Side-chain changes in a minibinder against a Vulcanisaeta SCP2 domain protein

A phenylalanine on one of the target's helices is the lone aromatic residue in a site rich in methionine, leucine and valine. The target is an SCP2 domain-containing protein from Vulcanisaeta, and the binder is a 70-residue minibinder that meets it with two helices. Every structure and binding effect here is a computed estimate, and none has been measured.

Target sequence: MTYIFPSREWVDVLCLSLNSDRDFLNAINGWKIDLLLVGRNLSPNVINYLQRTYGVNRVDTVGIFLKFNNSCNEASFIINPDVGSYDYVVIADYDVWLKVLSGLSDPVTTMLSVFRKLEVRGSMVTLVRLAANIVSPMARVIMRIPTEIIR

Starting binder, the first lead: PKRKDLTPAQKRAAYFARLKIVLLYLAEGQGRRKGLSKEEAKRKARDKFELVRGSLQDIANFFQVQDDLN

Here is the predicted structure of the unmutated complex.
């Protein structure tokens, strides 16, 4: 069974998979943080998929919301999230997020292609420290999710 | 190409250098959007880099391990 990225089901399985990974739980222990990841400039295929699947007329951006409190306590797939309502936000074009997902196997090429394309809201120091703690187990978990990407 | 011939330590250094560039660029951008001058935004970005230098090294080490597995 594959999970479509980007979809509600993919986000749900991510949160469940993180909570089933001992290394992730050790890494996230002691953290309390709400994080919104936003994809903009969606491809026509993604827009059509989301309109058809979720019955929405306007699709501008998509968000993955993750509530961490010693584990993944909540995960939501949000169409057109209100970014001002969140303390920590990372915004990038959809194709940049696809490069991040595929670049888990080639980080140097990924870094060159995403340079200057991210927008960070909230404490960058906090986000970098979080990333340093969880990047390894989270990447391992993501790579185990059978994923079909809509390009 | 040349990356195939790099030692693990050289890969970690290359990844760290790239992460530093990205952090400084993003942190300067954040400061500029808040209204800081270019010079002050760069100064604050350098301060933030020093606060997370170790965290960036940890991320670079992860990237090197992932690279070697592929």
């Amino acid at each position: 069974m594959t999970y479509i990225f980007p979809s509600r089901e993919w986000v749900d399985v991510l949160c469940l998979s993180l909570n089933s990974d001992r290394d992730f739980l050790n890494a996230i222990n002691g953290w309390k943080i709400d994080l919104l990841l936003v994809g903009r400039n969606l491809s026509p295929n993604v827009i059509n998929y989301l309109q058809r699947t979720y019955g929405v007329n306007r699709v501008d951006t998509v968000g993955i919301f993750l509530k961490f409190n010693n584990s993944c306590n909540e995960a939501s797939f949000i169409i057109n999230p209100d970014v001002g309502s969140y303390d920590y936000v990372v915004i990038a074009d959809y194709d940049v997020w696809l490069k991040v997902l595929s670049g888990l196997s080639d980080p140097v090429t990924t870094m060159l292609s995403v340079f200057r394309k991210l927008e960070v809201r909230g404490s960058m120091v906090t986000l970098v420290r979080l990333a340093a703690n969880i990047v390894s187990p989270m990447a391992r978990v993501i790579m185990r999710i059978p994923t079909e990407i809509i390009r | 190409p040349k990356r195939k011939d790099l030692t693990p330590a050289q890969k970690r250094a290359a990844y760290f250098a790239r992460l530093k560039i990205v952090l400084l660029y993003l942190a300067e951008g954040q400061g500029r959007r808040k209204g800081l001058s270019k010079e002050e935004a760069k100064r604050k970005a350098r301060d933030k880099f020093e606060l997370v230098r170790g965290s960036l090294q940890d991320i670079a080490n992860f990237f090197q391990v992932q690279d070697d597995l592929n």

Design 1. Phe63Ile, in the binder's second helix, sharply reduces predicted binding. Phe63 rests against target Pro107 and Met111, whereas the variant has no reliable docked position. The shorter, branched isoleucine probably cannot replace a ring on which this lead depends.

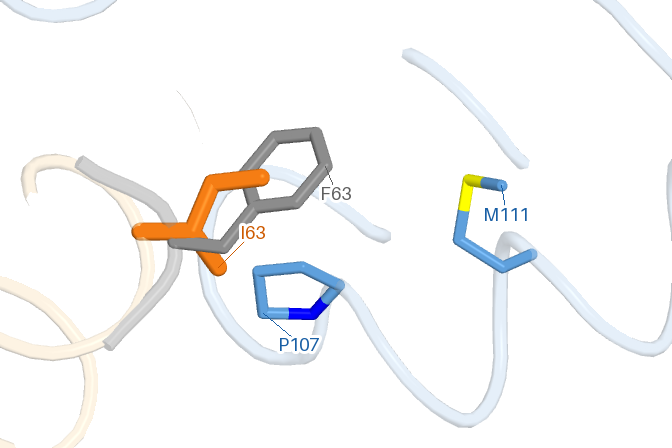
Phe63Ile overlaid on the lead's pose, with the old side chain in gray, the new one in orange, and target Pro107 and Met111 in blue. Dashes in these pictures mark polar contacts in a single prediction; the text goes by what most predictions agree on, which may be fewer bonds.

Design 2. With Tyr15Leu and Val52Leu together, the binder ranks far worse than the current lead. Tyr15 in the first helix covers target Val108, and Val52 in the second lies against target Val125 and Val128. The variant cannot be placed with confidence, and this pair alone does not show which change is responsible.

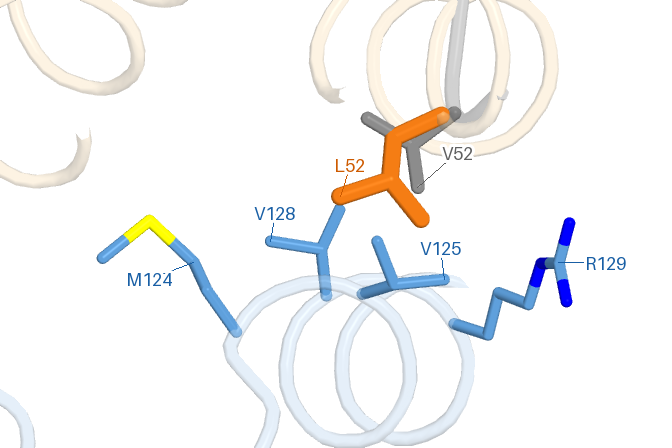
Val52Leu overlaid on the lead's pose, beside target Met124, Val125, Val128 and Arg129.

Design 3. Phe62Leu lowers computed binding. The binder's ring spans target Val135, Ser136 and Ala139, and with leucine the docking becomes uncertain. Leucine is still hydrophobic, so the loss may reflect its smaller, less flat surface.

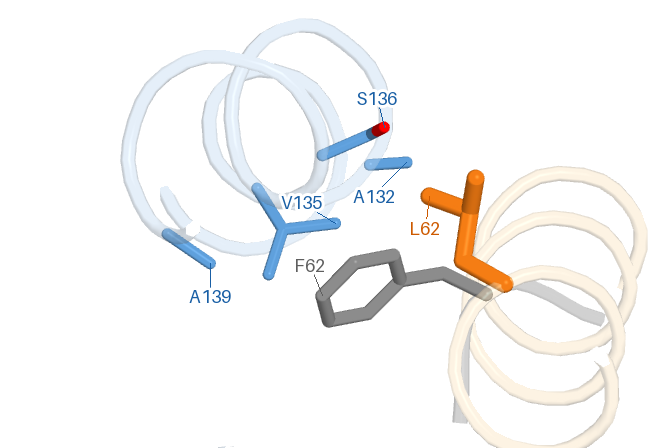
Phe62Leu superimposed on the lead's pose, facing target Val135, Ser136 and Ala139.

Design 4. Phe63Leu is predicted to be strongly deleterious. No dependable binding mode remains to compare with the ring's contacts at target Pro107 and Met111. Both leucine and isoleucine fall short in this lead, which points to the missing ring more than to where the side chain branches.

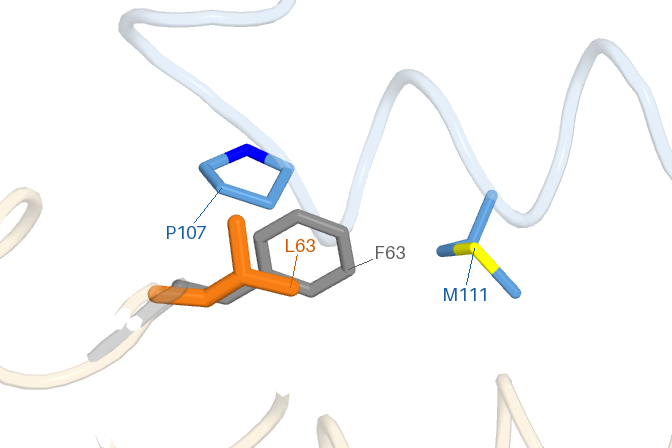
Phe63Leu placed on the lead's pose, next to target Pro107 and Met111.

Design 5. Tyr15Leu on its own sends computed binding far down. Tyrosine lies on target Val108, while the leucine variant finds no convincing pose, perhaps because it lacks the ring's reach. This change is enough for a large loss without Val52Leu.

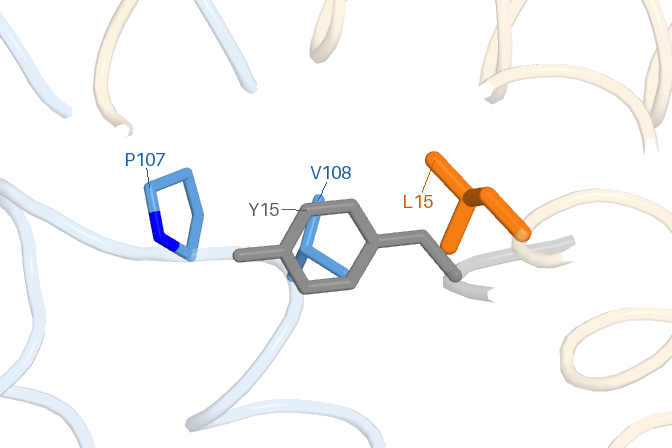
Tyr15Leu beside target Pro107 and Val108.

Design 6. Gln30Lys with Gln66Ile ranks far worse. Binder Gln30 hydrogen-bonds to the backbone of target Val120 and Gly122, whereas Gln66 only grazes target Leu104, Ser105 and Met143. The variant's placement is unresolved. Lysine cannot both donate and accept hydrogen bonds as an amide does, making Gln30Lys the likelier cause, though the changes are not separated.

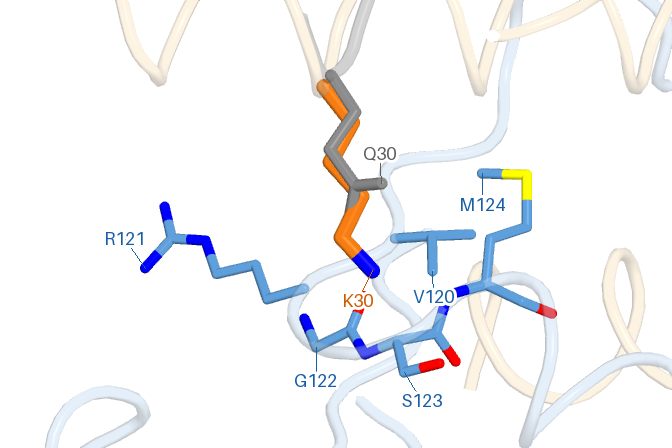
Gln30Lys overlaid on the lead's pose, along the target stretch from Val120 to Met124.

Design 7. When Val52Leu is made alone, predicted binding is greatly reduced. Valine fits against target Val125 and Val128, and one extra carbon leaves the binder without a trustworthy pose. The helices may sit too close here for a longer side chain. Each half of design 2 is therefore harmful by itself.

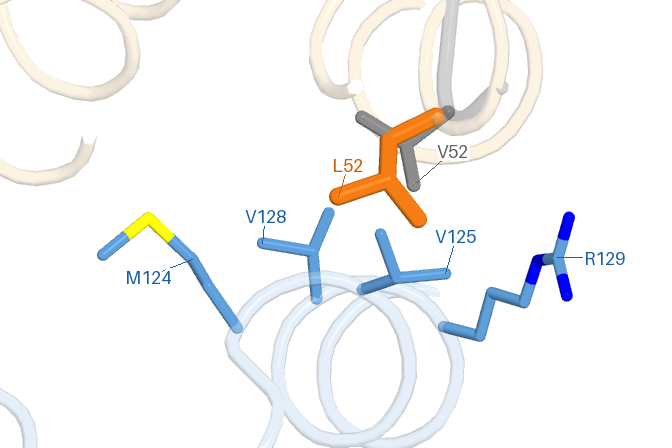
Val52Leu set on the lead's pose, among target Met124, Val125, Val128 and Arg129.

Design 8. Arg3Trp and Arg18Ala together greatly improve predicted binding. Binder Arg18 leans on target Met111, while Ala18 meets target Leu112 in a shifted pose that also brings binder Gln30 against target Met124. Position 3, in a binder loop, has no consistent contact with either side chain. Removing a long, charged residue from a hydrophobic patch plausibly lets the first helix settle, but neither change is tested alone. Both carry forward in the new lead.

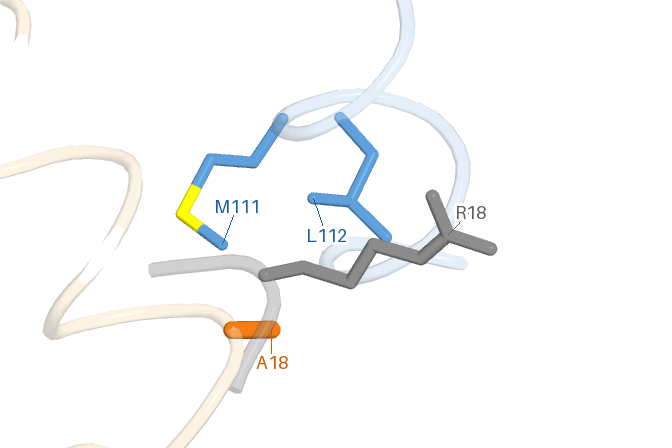
Arg18Ala near target Met111 and Leu112.

Design 9. The pair Ala18Ile and Phe62Tyr ranks far below the current lead. Binder position 18 still touches target Leu112, and position 62 still touches target Val135 and Ser136, so the contacts do not explain the drop. Extra bulk at the first site or a poorly accommodated hydroxyl at the second could be responsible.

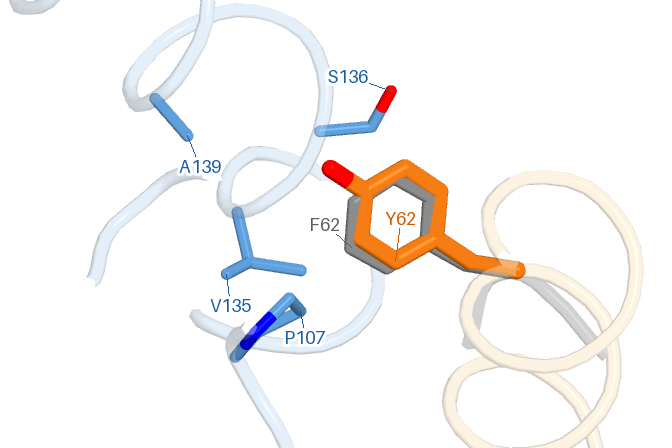
Phe62Tyr with target Pro107, Val135, Ser136 and Ala139.

Design 10. After Leu56Glu, computed binding falls steeply. Leu56 in the second helix contacts target Val128, and the glutamate variant has no well-defined docking. Pressing a carboxylate against valine probably strips away its water without offering a polar partner.

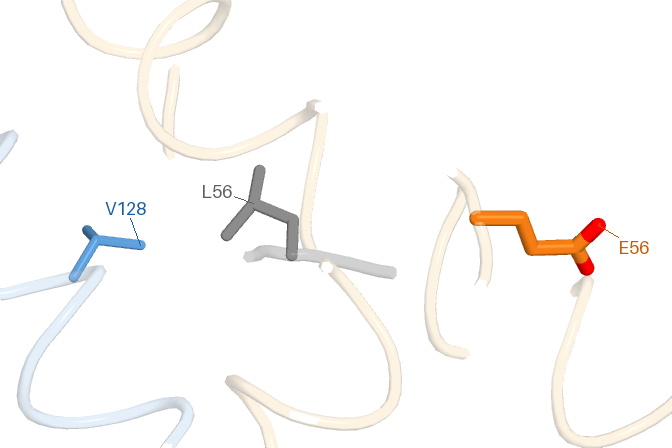
Leu56Glu overlaid on the lead's pose, opposite target Val128.

Design 11. Ser55Ala combined with Phe63Leu is predicted to be highly deleterious. In the current lead, Ser55 sits against target Arg129, and Phe63 against target Pro107, Val108 and Met111. The variant's pose is too uncertain to read. Design 4 makes the lost ring a reasonable suspect, although Ser55Ala may contribute.

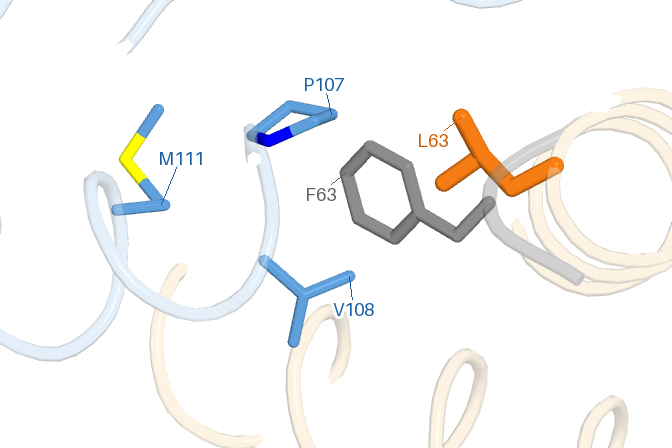
Phe63Leu beside target Pro107, Val108 and Met111.

Design 12. Val22Ala and Asn70Ile leave predicted binding essentially unchanged. Ala22 keeps valine's contacts with target Met111 and Phe115. At the binder's end, Ile70 loses asparagine's hydrogen bond to the backbone of target Ser105 and only brushes that residue. Elsewhere, binder Ile21 gains contact with target Phe115, while binder Phe63 loses target Met111. The gains and losses may cancel, and neither change is kept.

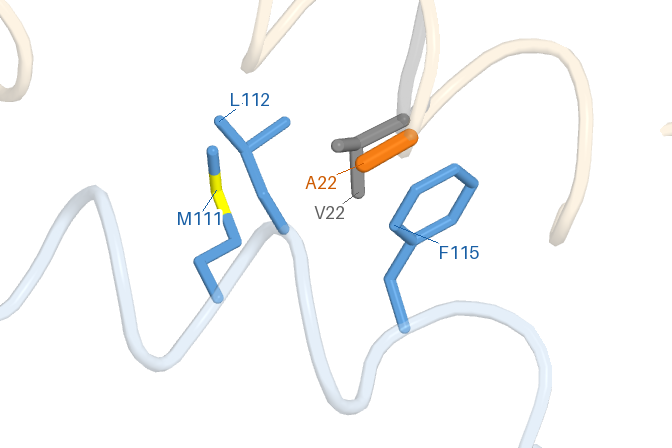
Val22Ala facing target Met111, Leu112 and Phe115.

Design 13. Tyr25Phe ranks much worse than the current lead. Tyr25 in the first helix lies against target Phe115 and Arg116, but phenylalanine only skims Arg116. The hydroxyl may help position the ring in this lead, though no hydrogen bond is seen that would account for so large a loss.

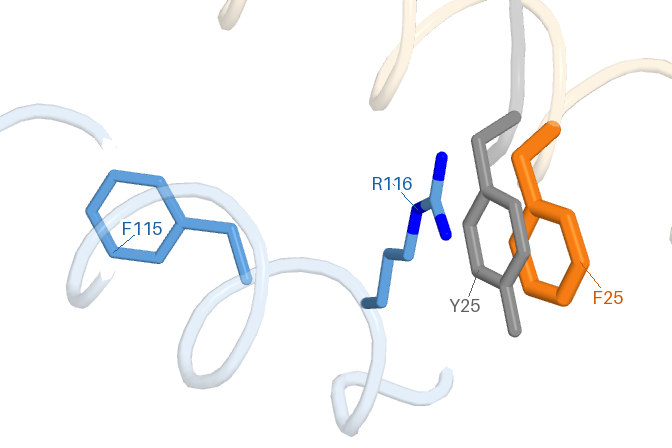
Tyr25Phe next to target Phe115 and Arg116.

Design 14. With Val22Trp, computed binding goes down sharply. Valine contacts target Met111 and Phe115, whereas tryptophan contacts Phe115 and Leu118. The pose moves, separating binder Ala18 from target Leu112 and binder Gln30 from target Met124. Since alanine is tolerated in design 12, the likely problem is an indole too bulky for the space.

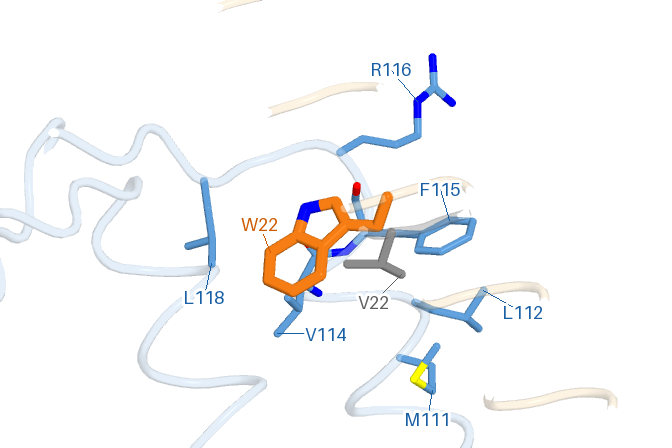
Val22Trp among target Met111, Leu112, Phe115 and Leu118.

Design 15. Lys48Asp, in the second helix, is predicted to be beneficial. Both side chains touch target Val125, and binder Gln30 loses its contact with target Met124, so packing does not explain the gain. A negative charge may be better suited to a target helix that carries Arg129, but no salt bridge is seen. Asp48 joins Trp3 and Ala18 in the current lead.

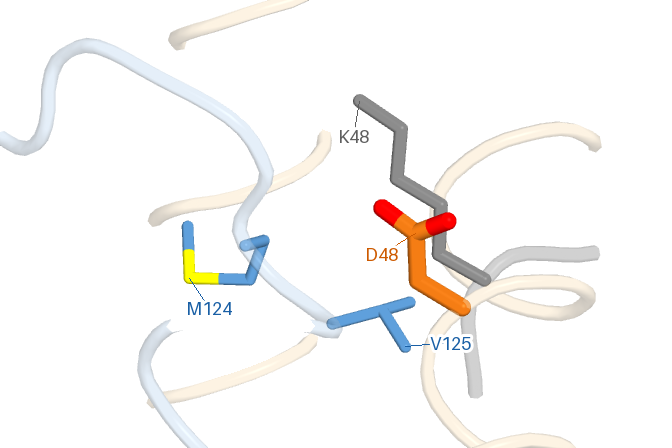
Lys48Asp beside target Met124 and Val125.

Design 16. Leu26Ile with Phe63Leu ranks about level with the current lead. Binder position 26 extends its contacts from target Leu118 to include Val120 and Met124. Leu63, meanwhile, scarcely reaches target Leu104 and Met111, where the ring sits in the lead. Better packing at 26 may offset that loss, or this lead may depend less on Phe63 than earlier ones. Neither change is carried forward.

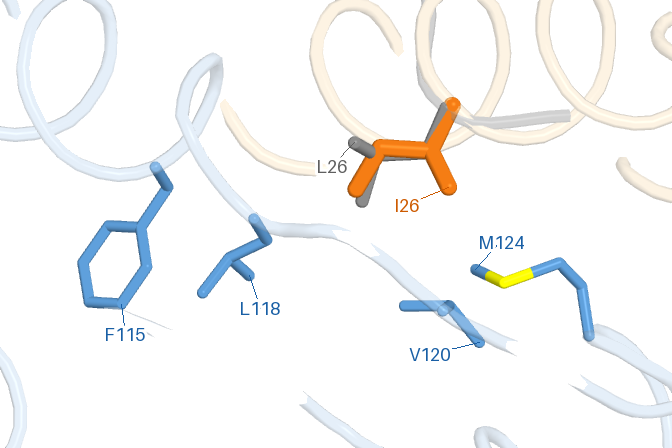
Leu26Ile with target Phe115, Leu118, Val120 and Met124.

Design 17. Tyr25Phe together with Ala27Ser is predicted to be roughly neutral. Tyr25 has no stable target contact in the current lead, while Phe25 meets target Arg116. Ser27 rests on target Met124, which alanine hardly reaches. The contrast with design 13 may arise because tyrosine now has little contact to lose, or because serine compensates. The lead stays as it is.

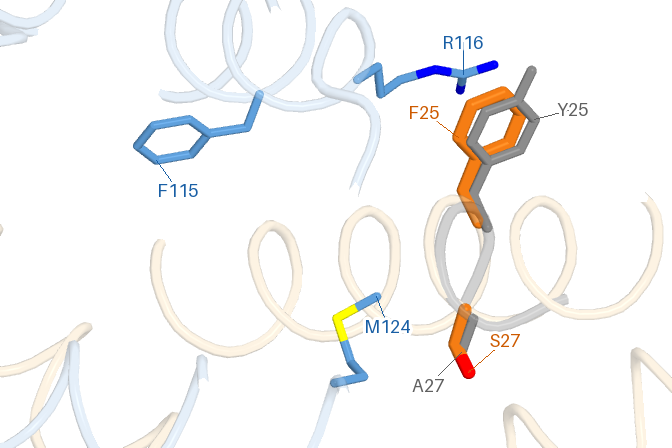
Tyr25Phe and Ala27Ser near target Phe115, Arg116 and Met124.

The best overall is design 15, which carries Arg3Trp, Arg18Ala and Lys48Asp and ranks far better than the start. Its interface is predicted with confidence, and in this complex binder Trp3 lies against target Pro107 and Val108.

Final binder: PKWKDLTPAQKRAAYFAALKIVLLYLAEGQGRRKGLSKEEAKRKARDDFELVRGSLQDIANFFQVQDDLN

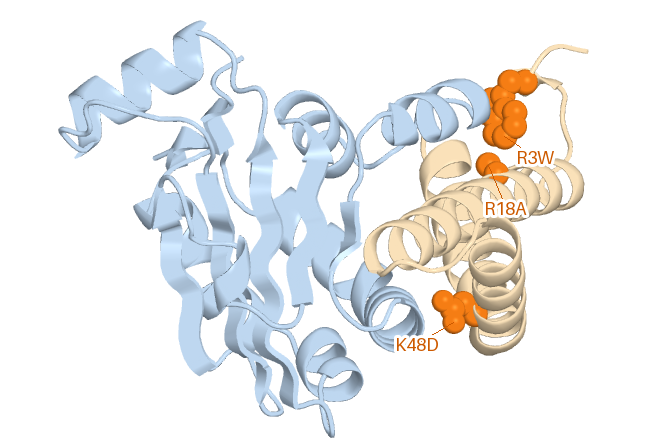
The whole final complex, with the target in pale blue, the binder in pale orange, and the side chains that differ from the start as orange spheres.

The predictions favor a mostly hydrophobic binder face with closely matched side-chain sizes. Aromatic rings are preferred at binder Tyr15, over target Val108 and Met111, and at binder Phe62, over target Val135, Ser136 and Ala139. Binder Phe63, near target Met111, is also safest as a ring. Compact residues suit binder position 22, against target Phe115, position 52, against target Val125 and Val128, and probably position 18, against target Leu112. Leucine suits binder position 56, on target Val128.

Among the binder's polar residues, the predictions favor aspartate over lysine at 48 and appear to favor keeping Gln30, whose amide bonds to the backbone of target Val120 and Gly122. They disfavor extra bulk at binder positions 22 and 52, a negative charge at 56, and leucine at 15 or 62. Phe63Leu and Tyr25Phe are tolerated only in the Asp48 lead, each alongside a second change, so their predicted cost needs checking again whenever the rest of the interface changes.